The target is ribosomal silencing factor RsfS from Porphyromonas.

Target sequence: MKTTTANSKALVDSIVEGIKEKKGKNIVIIDMANVDDSICNYMVIAEGNTPVQVEAIQDSVLDTARIQTGEKPLHSHIGNGEWVAMDYVDVMVHIFVPALREFYNIEQLWADAKQIRLENE

Starting nanobody, numbered sequentially along the chain: DVQLVESGGGLVQAGGSLRLSCAASGFISRSDILYWGRQAPGKGREWVSGIFTGSDSTAYASSVKGRFTISRDNAKNTLYLQMNNLKPEDTALYYCARLALIPTYSPPDPLDHWGQGTQVTVSS

This is the structural model for those sequences.
Amino acid sequence: MKTTTANSKALVDSIVEGIKEKKGKNIVIIDMANVDDSICNYMVIAEGNTPVQVEAIQDSVLDTARIQTGEKPLHSHIGNGEWVAMDYVDVMVHIFVPALREFYNIEQLWADAKQIRLENE
Amino acid sequence: DVQLVESGGGLVQAGGSLRLSCAASGFISRSDILYWGRQAPGKGREWVSGIFTGSDSTAYASSVKGRFTISRDNAKNTLYLQMNNLKPEDTALYYCARLALIPTYSPPDPLDHWGQGTQVTVSS
Repeated sequence: MKTTTANSKALVDSIVEGIKEKKGKNIVIIDMANVDDSICNYMVIAEGNTPVQVEAIQDSVLDTARIQTGEKPLHSHIGNGEWVAMDYVDVMVHIFVPALREFYNIEQLWADAKQIRLENE
Repeated sequence: DVQLVESGGGLVQAGGSLRLSCAASGFISRSDILYWGRQAPGKGREWVSGIFTGSDSTAYASSVKGRFTISRDNAKNTLYLQMNNLKPEDTALYYCARLALIPTYSPPDPLDHWGQGTQVTVSS
């Protein structure tokens, strides 16, 4: 039985706050509730302009999620900073530099799912 | 380690068809995305098509939608790209790639892997 959507939503809210704190941009939340065979409840995708910013966003997400929800990722990846990923089991987070985000185009695979695109500040 | 080897490229006249194969060795997870991309001479890499291994959901670039079909054979660990109604602008080095959506526990495994590519040339 999966974690309830309310718990996943609170985690998503904390992740988004962490991204915004470090000026992450073009945040997309993919709601997988009506997707058959989904691997998670939500996917959060965003970008930072440089590898340094992408790493700062990851650190901010880790801190904000732990402080506000008590959650820490089961796994995380931090390569050279161009792409970081955080696996919170029911929420997957991917932060890219813009060129890699455009190249992988993850959102297109779930274009038929509900996608929430947040405005940049 | 994941290794990807493309085959099936060649010279074909406009309007013709080719089927590309990408043989994968190593573990492909149900959470992976498999991609076809291409690179024409003097241009950057272009995303062509992707398939999510968990559900076989597919997506296509607008330039190829309706003409190309991505598919996979799970038993053979092989990704395919059926290319129909080929045009000269489809001329490119075609490569497959694997993207891990869920980070592995065993670092330093990269989240992406790439094949070396197979050349497709479409003559007018």

All structures and outcomes described here are model predictions, and none has been checked by experiment.

Trial 1 combines F52R in the binder's CDR2 with L111F in CDR3. The pair is predicted to strengthen binding, and the variant becomes the running best. Binder F52 lies against target I39 and W110. Arginine keeps the W110 contact, forms salt bridges with target D37 and D112, and both touches target L109 and hydrogen-bonds to its backbone. Nearby, binder S55 gains a hydrogen bond to target D37. At position 111, phenylalanine retains leucine's contacts with target H77 and W83 and also reaches A85. Charge pairing and fuller packing could both help, but this trial cannot separate them.

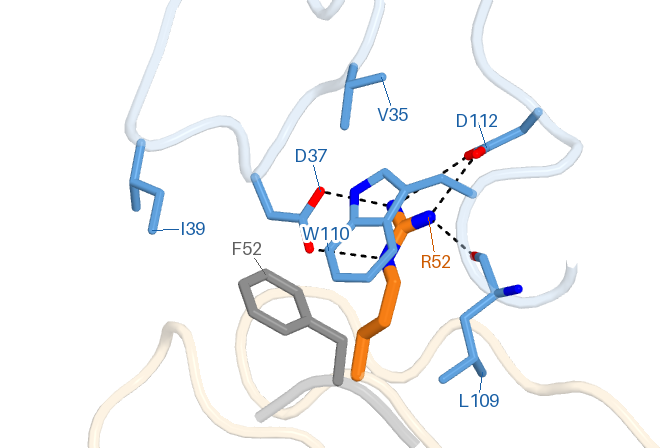
F52R is shown with the old side chain in gray, the new one in orange, and target residues including D37, L109, W110 and D112 in blue. Each close-up shows one of several predicted models, with close polar atoms joined by dashes; the discussion ignores those that don't recur across predictions.

Trial 2 makes the edit Y35G in CDR1, and predicted affinity falls. The tyrosine ring rests against target F103 and Y104, whereas glycine keeps no consistent contact. The binder also shifts on the target: its R45 leaves target F103, and its R52 and S55 lose their polar links to target D37. The ring probably helps seat the nanobody as well as covering an aromatic patch.

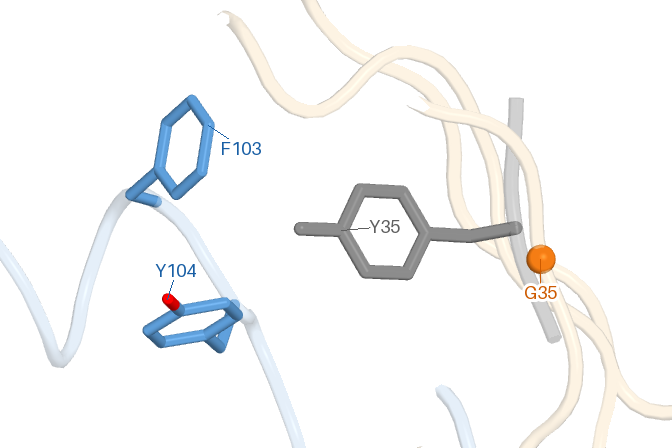
Y35G is shown beside target F103 and Y104.

Trial 3 puts L99R into CDR3. This variant ranks lower than the running best. Leucine sits among target W83, Y104 and I106, and arginine retains the aromatic partners but loses I106. Binder L101 also loses its packing against target H94, as does binder F111 against target A85. A likely reading is that this hydrophobic site accepts arginine's carbon chain but accommodates its charged tip poorly.

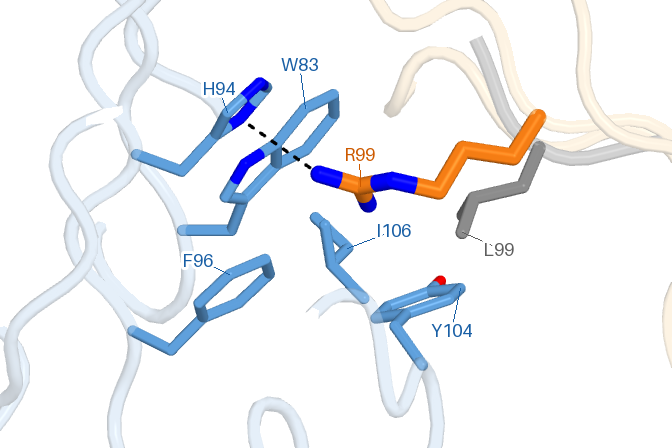
L99R appears among target W83, H94, F96, Y104 and I106.

Trial 4 tests L101D, also in CDR3, which is predicted to destabilize the complex greatly. Leucine nestles against target H94, I106 and W110 while its backbone hydrogen-bonds to H94. With aspartate, the binder cannot be placed reliably, so there are no new contacts to read. Burying a carboxylate means stripping away its water, and these largely nonpolar surroundings presumably offer little in return.

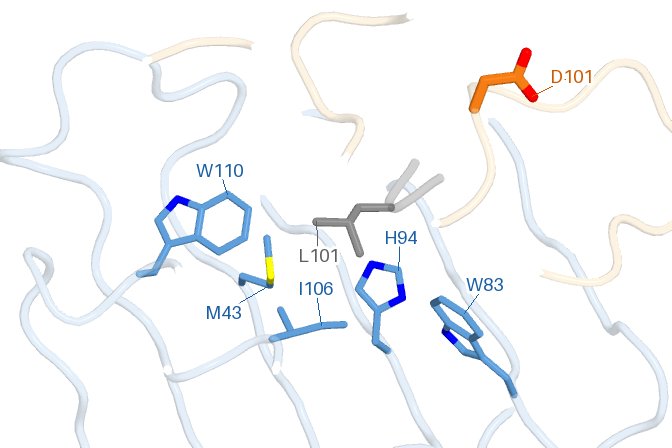
L101D is laid onto the earlier design's pose, with target M43, W83, H94, I106 and W110.

Trial 5 introduces G50D in CDR2. The variant is predicted to bind far worse. Glycine only grazes target L109, and the aspartate variant yields no trustworthy arrangement of the complex. Crowding or a charge next to that leucine may be responsible, though the contacts cannot settle it. A position with little contact is not necessarily free to change.

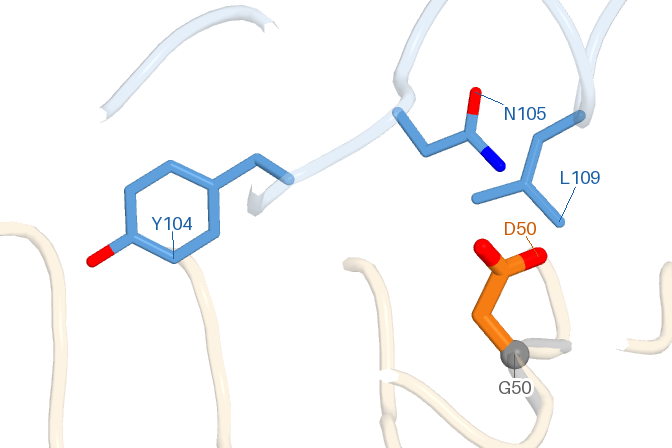
G50D is overlaid on the earlier design's pose near target Y104, N105 and L109.

Trial 6 pairs G50S in CDR2 with L99G in CDR3, and together they are predicted to weaken binding. Serine makes fuller contact with target L109, but glycine at 99 gives up target W83 and I106 and scarcely reaches Y104. Other contacts rearrange, with binder R52 losing its hydrogen bond to the target L109 backbone. Removing leucine's hydrophobic bulk is a plausible cause, although neither edit is tested alone.

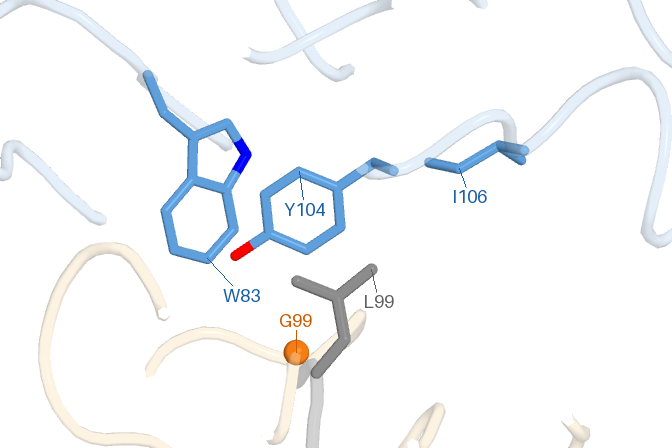
L99G is drawn with target W83, Y104 and I106.

Trial 7 makes T104R in the binder's CDR3. Predicted affinity rises, and the edit is carried forward. Threonine only brushes target H75. The longer arginine lies along target L74, D87 and V89, forming a salt bridge with D87, while its backbone hydrogen-bonds to the same residue. The gain probably reflects both parts of arginine: the carbon chain covers nonpolar surface, and the positive tip meets an acid.

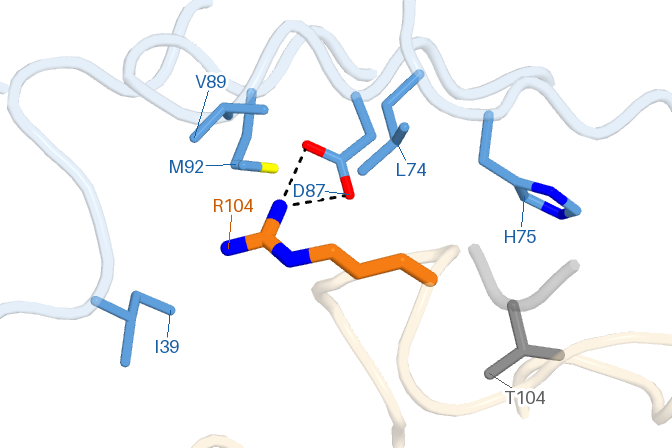
Binder T104R is shown with target residues including L74, H75, D87 and V89.

Trial 8 tries L99E in CDR3, which ranks lower than the new running best. Both leucine and glutamate touch target W83 and Y104, so the contacts alone do not explain the drop. Taken with the arginine and glycine variants, the result suggests that this position needs nonpolar bulk and tolerates neither sign of charge well.

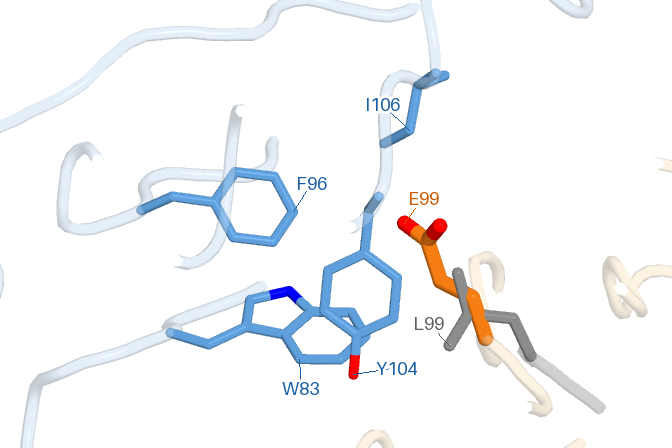
L99E appears beside target W83, F96, Y104 and I106.

Trial 9 places S31Y in CDR1. Predicted affinity is essentially unchanged, and the edit is not kept. Tyrosine touches target I39, just as serine does. Around it, binder R30 replaces R52 as the salt-bridge partner of target D37, binder S55 loses its hydrogen bonding to that residue, and CDR3 gains some packing. These gains and losses may roughly cancel.

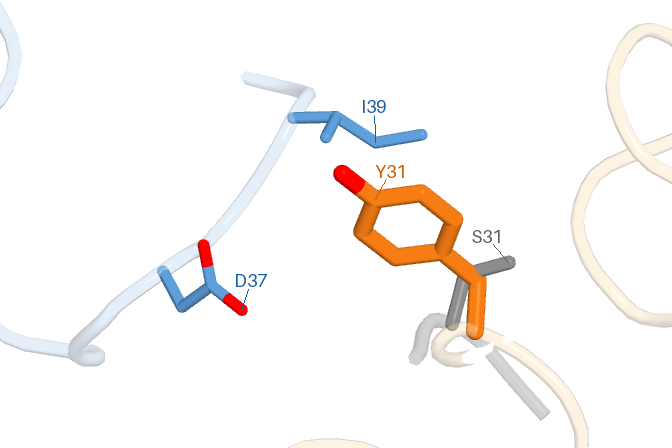
S31Y is shown next to target D37 and I39.

Trial 10 joins R52W in CDR2 to L101M in CDR3. The combination is predicted to bind worse. Tryptophan keeps contact with target W110 but gives up arginine's salt bridges and its hold on target L109, and binder S55 separates from target D37. Methionine touches target M43, H94 and I106, but lacks leucine's W110 contact and backbone hydrogen bond to H94. Each edit removes plausible sources of stability, so the loss cannot be assigned to one.

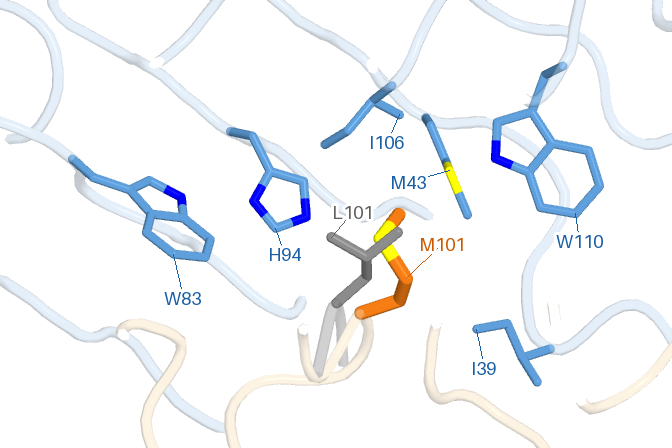
L101M is drawn among target residues including M43, H94, I106 and W110.

Trial 11 tests S55Y in CDR2. It ranks about level with the running best, so serine stays. Serine hydrogen-bonds to target D37, and tyrosine remains against that residue, bonding to its backbone. Binder R52 loses its salt bridge to target D37, while contacts appear elsewhere, including a hydrogen bond from binder R104 to the target I39 backbone. The surface around target D37 seems to accept several arrangements.

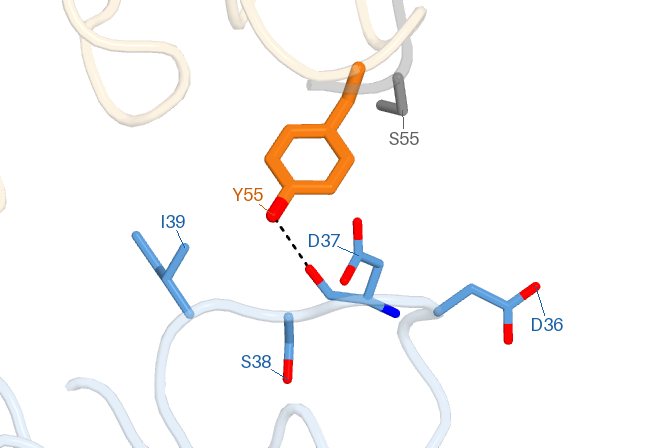
S55Y appears alongside target D36, D37, S38 and I39.

Trial 12 applies L101D to the running best, whose CDR3 now carries R104. Predicted affinity falls steeply, as it did in trial 4. Leucine contacts target I106 and W110 and bonds through its backbone to H94, while the aspartate variant again has no dependable placement. The salt bridge added nearby apparently cannot compensate for a charge in this hydrophobic site.

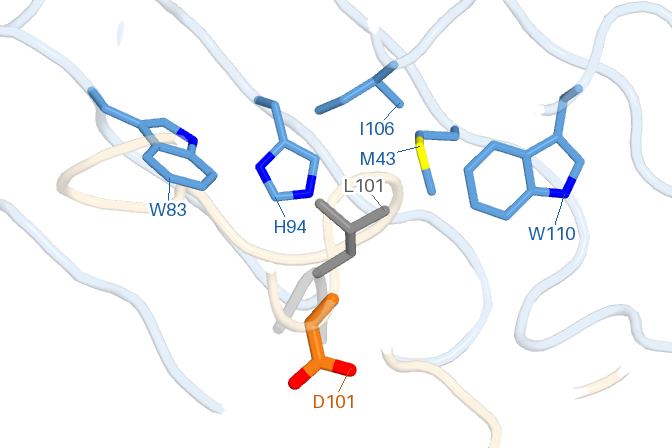
L101D is superimposed on the earlier design's pose among target M43, W83, H94, I106 and W110.

Trial 13 makes R52Y alone in CDR2, and it is predicted to destabilize the complex. Tyrosine retains only target W110, losing the salt bridges to target D37 and D112 and the packing and hydrogen bond at L109. Binder S31 also leaves target I39, and binder S55 stops bonding to target D37. This single edit supports the inference that arginine's charge and hydrogen bonding supply something an aromatic ring does not.

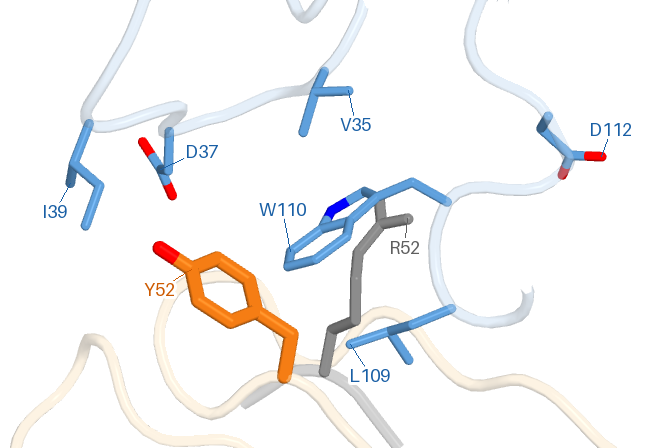
R52Y is shown with target residues including D37, L109, W110 and D112.

Trial 14 combines R52V in CDR2 with I102S in CDR3. The variant ranks lower. Valine still touches target L109 and W110 but cannot reproduce arginine's polar interactions, and binder S55 loses target D37. Serine at 102 keeps target M92 and exchanges isoleucine's contact with target I39 for a hydrogen bond to D87. The result agrees with the other replacements of R52, but leaves the effect of I102S itself unknown.

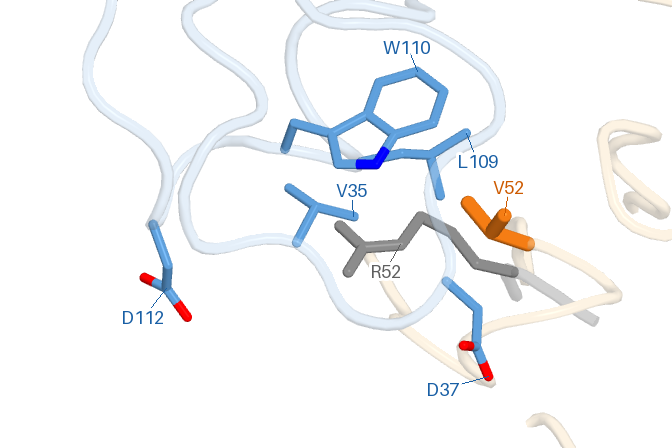
R52V is drawn near target V35, D37, L109, W110 and D112.

Trial 15 makes D112E in the binder's CDR3. The edit is predicted to stabilize the complex and joins the running best. Before the edit, the aspartate hardly reaches target Y104, although it hydrogen-bonds there in the starting design. Glutamate, longer by a methylene group, both rests against that tyrosine and hydrogen-bonds to it. Extra reach is the simplest explanation, but other contacts move too: binder S57 gains a hydrogen bond to the target L109 backbone and binder L101 meets target W83, while binder S55 loses its bonds to target D37.

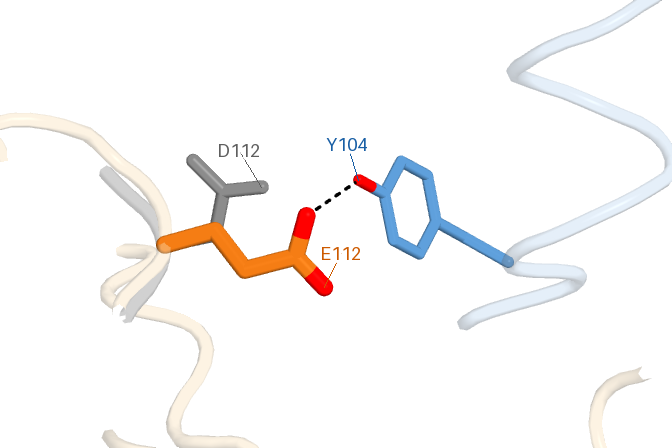
Binder D112E is shown beside target Y104.

Trial 16 tries L101V in CDR3, which is predicted to weaken binding. Valine preserves the backbone hydrogen bond to target H94 but loses leucine's packing against target W83, H94, I106 and W110. Binder P103 also leaves target A85. Hydrophobic character alone seems insufficient here, since the shorter side chain does not reach the walls of the site.

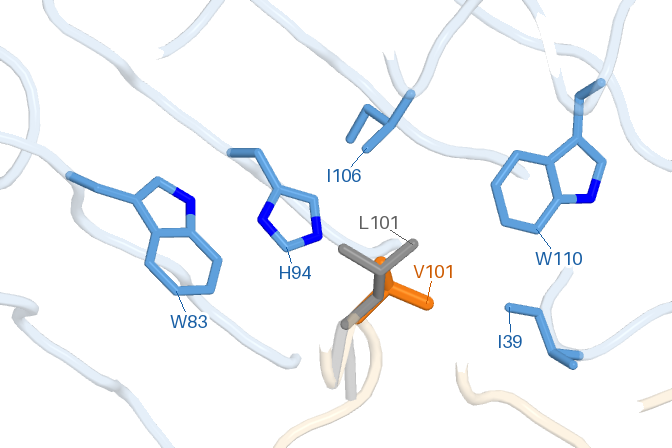
L101V appears among target I39, W83, H94, I106 and W110.

Trial 17 introduces P103S in CDR3, and the variant is predicted to bind worse. Proline fits against target H75, A85 and D87, whereas serine merely skims target I39. The neighboring binder R104 also loses contact with target L74. Because proline restricts the backbone, it may shape this loop as well as providing a nonpolar surface.

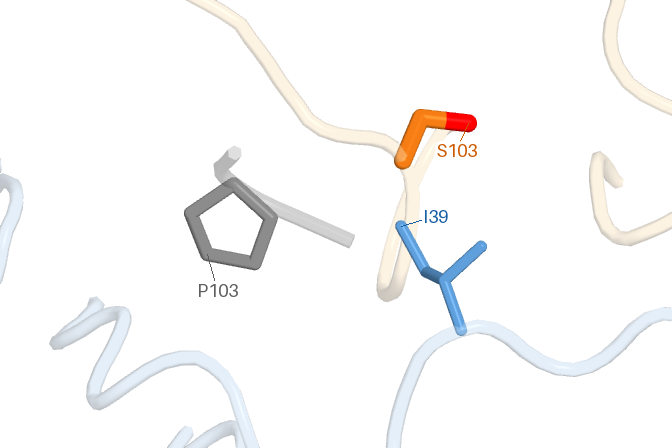
P103S is shown near target I39, with the old binder laid onto the new pose.

The best design overall comes from trial 15 and carries F52R, T104R, L111F and D112E. It ranks far higher than the starting nanobody, and its interface is predicted with moderate confidence.

Final sequence: DVQLVESGGGLVQAGGSLRLSCAASGFISRSDILYWGRQAPGKGREWVSGIRTGSDSTAYASSVKGRFTISRDNAKNTLYLQMNNLKPEDTALYYCARLALIPRYSPPDPFEHWGQGTQVTVSS

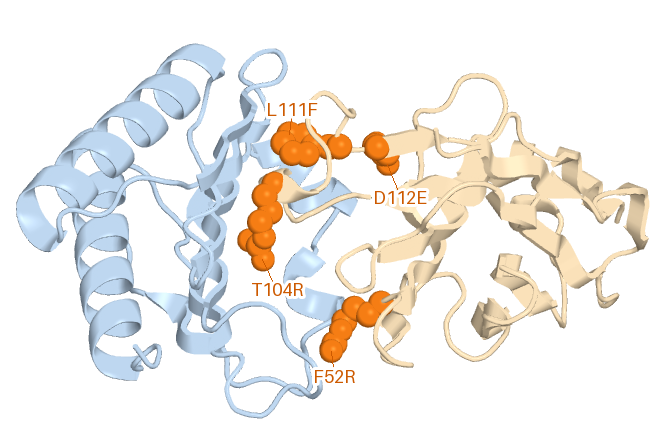
The whole final complex is shown with the target in pale blue, the binder in pale orange, and the side chains that differ from the start as orange spheres.

Against RsfS, the predictions favor a hydrophobic center supplied by CDR3. Leucines at binder positions 99 and 101 together cover target W83, H94, Y104, I106 and W110, and proline at 103 fits against target H75, A85 and D87. An aromatic ring at binder position 35 covers target F103 and Y104, with framework residues R45 and W47 also meeting target F103. Binder I102 and F111 extend the packing, though their separate contributions are untested.

Around that center, the predictions favor long polar side chains that reach specific partners. Arginine at binder position 52 engages target D112 and the L109 backbone, arginine at 104 pairs with target D87, and glutamate at 112 hydrogen-bonds to target Y104. Binder positions 31 and 55 accept serine or tyrosine about equally.

The predictions disfavor aspartate at binder positions 50 and 101 most strongly. They also argue against either charge at 99, a shorter side chain at 101, removing the ring at 35 or 103, and trading the arginine at 52 for an uncharged residue.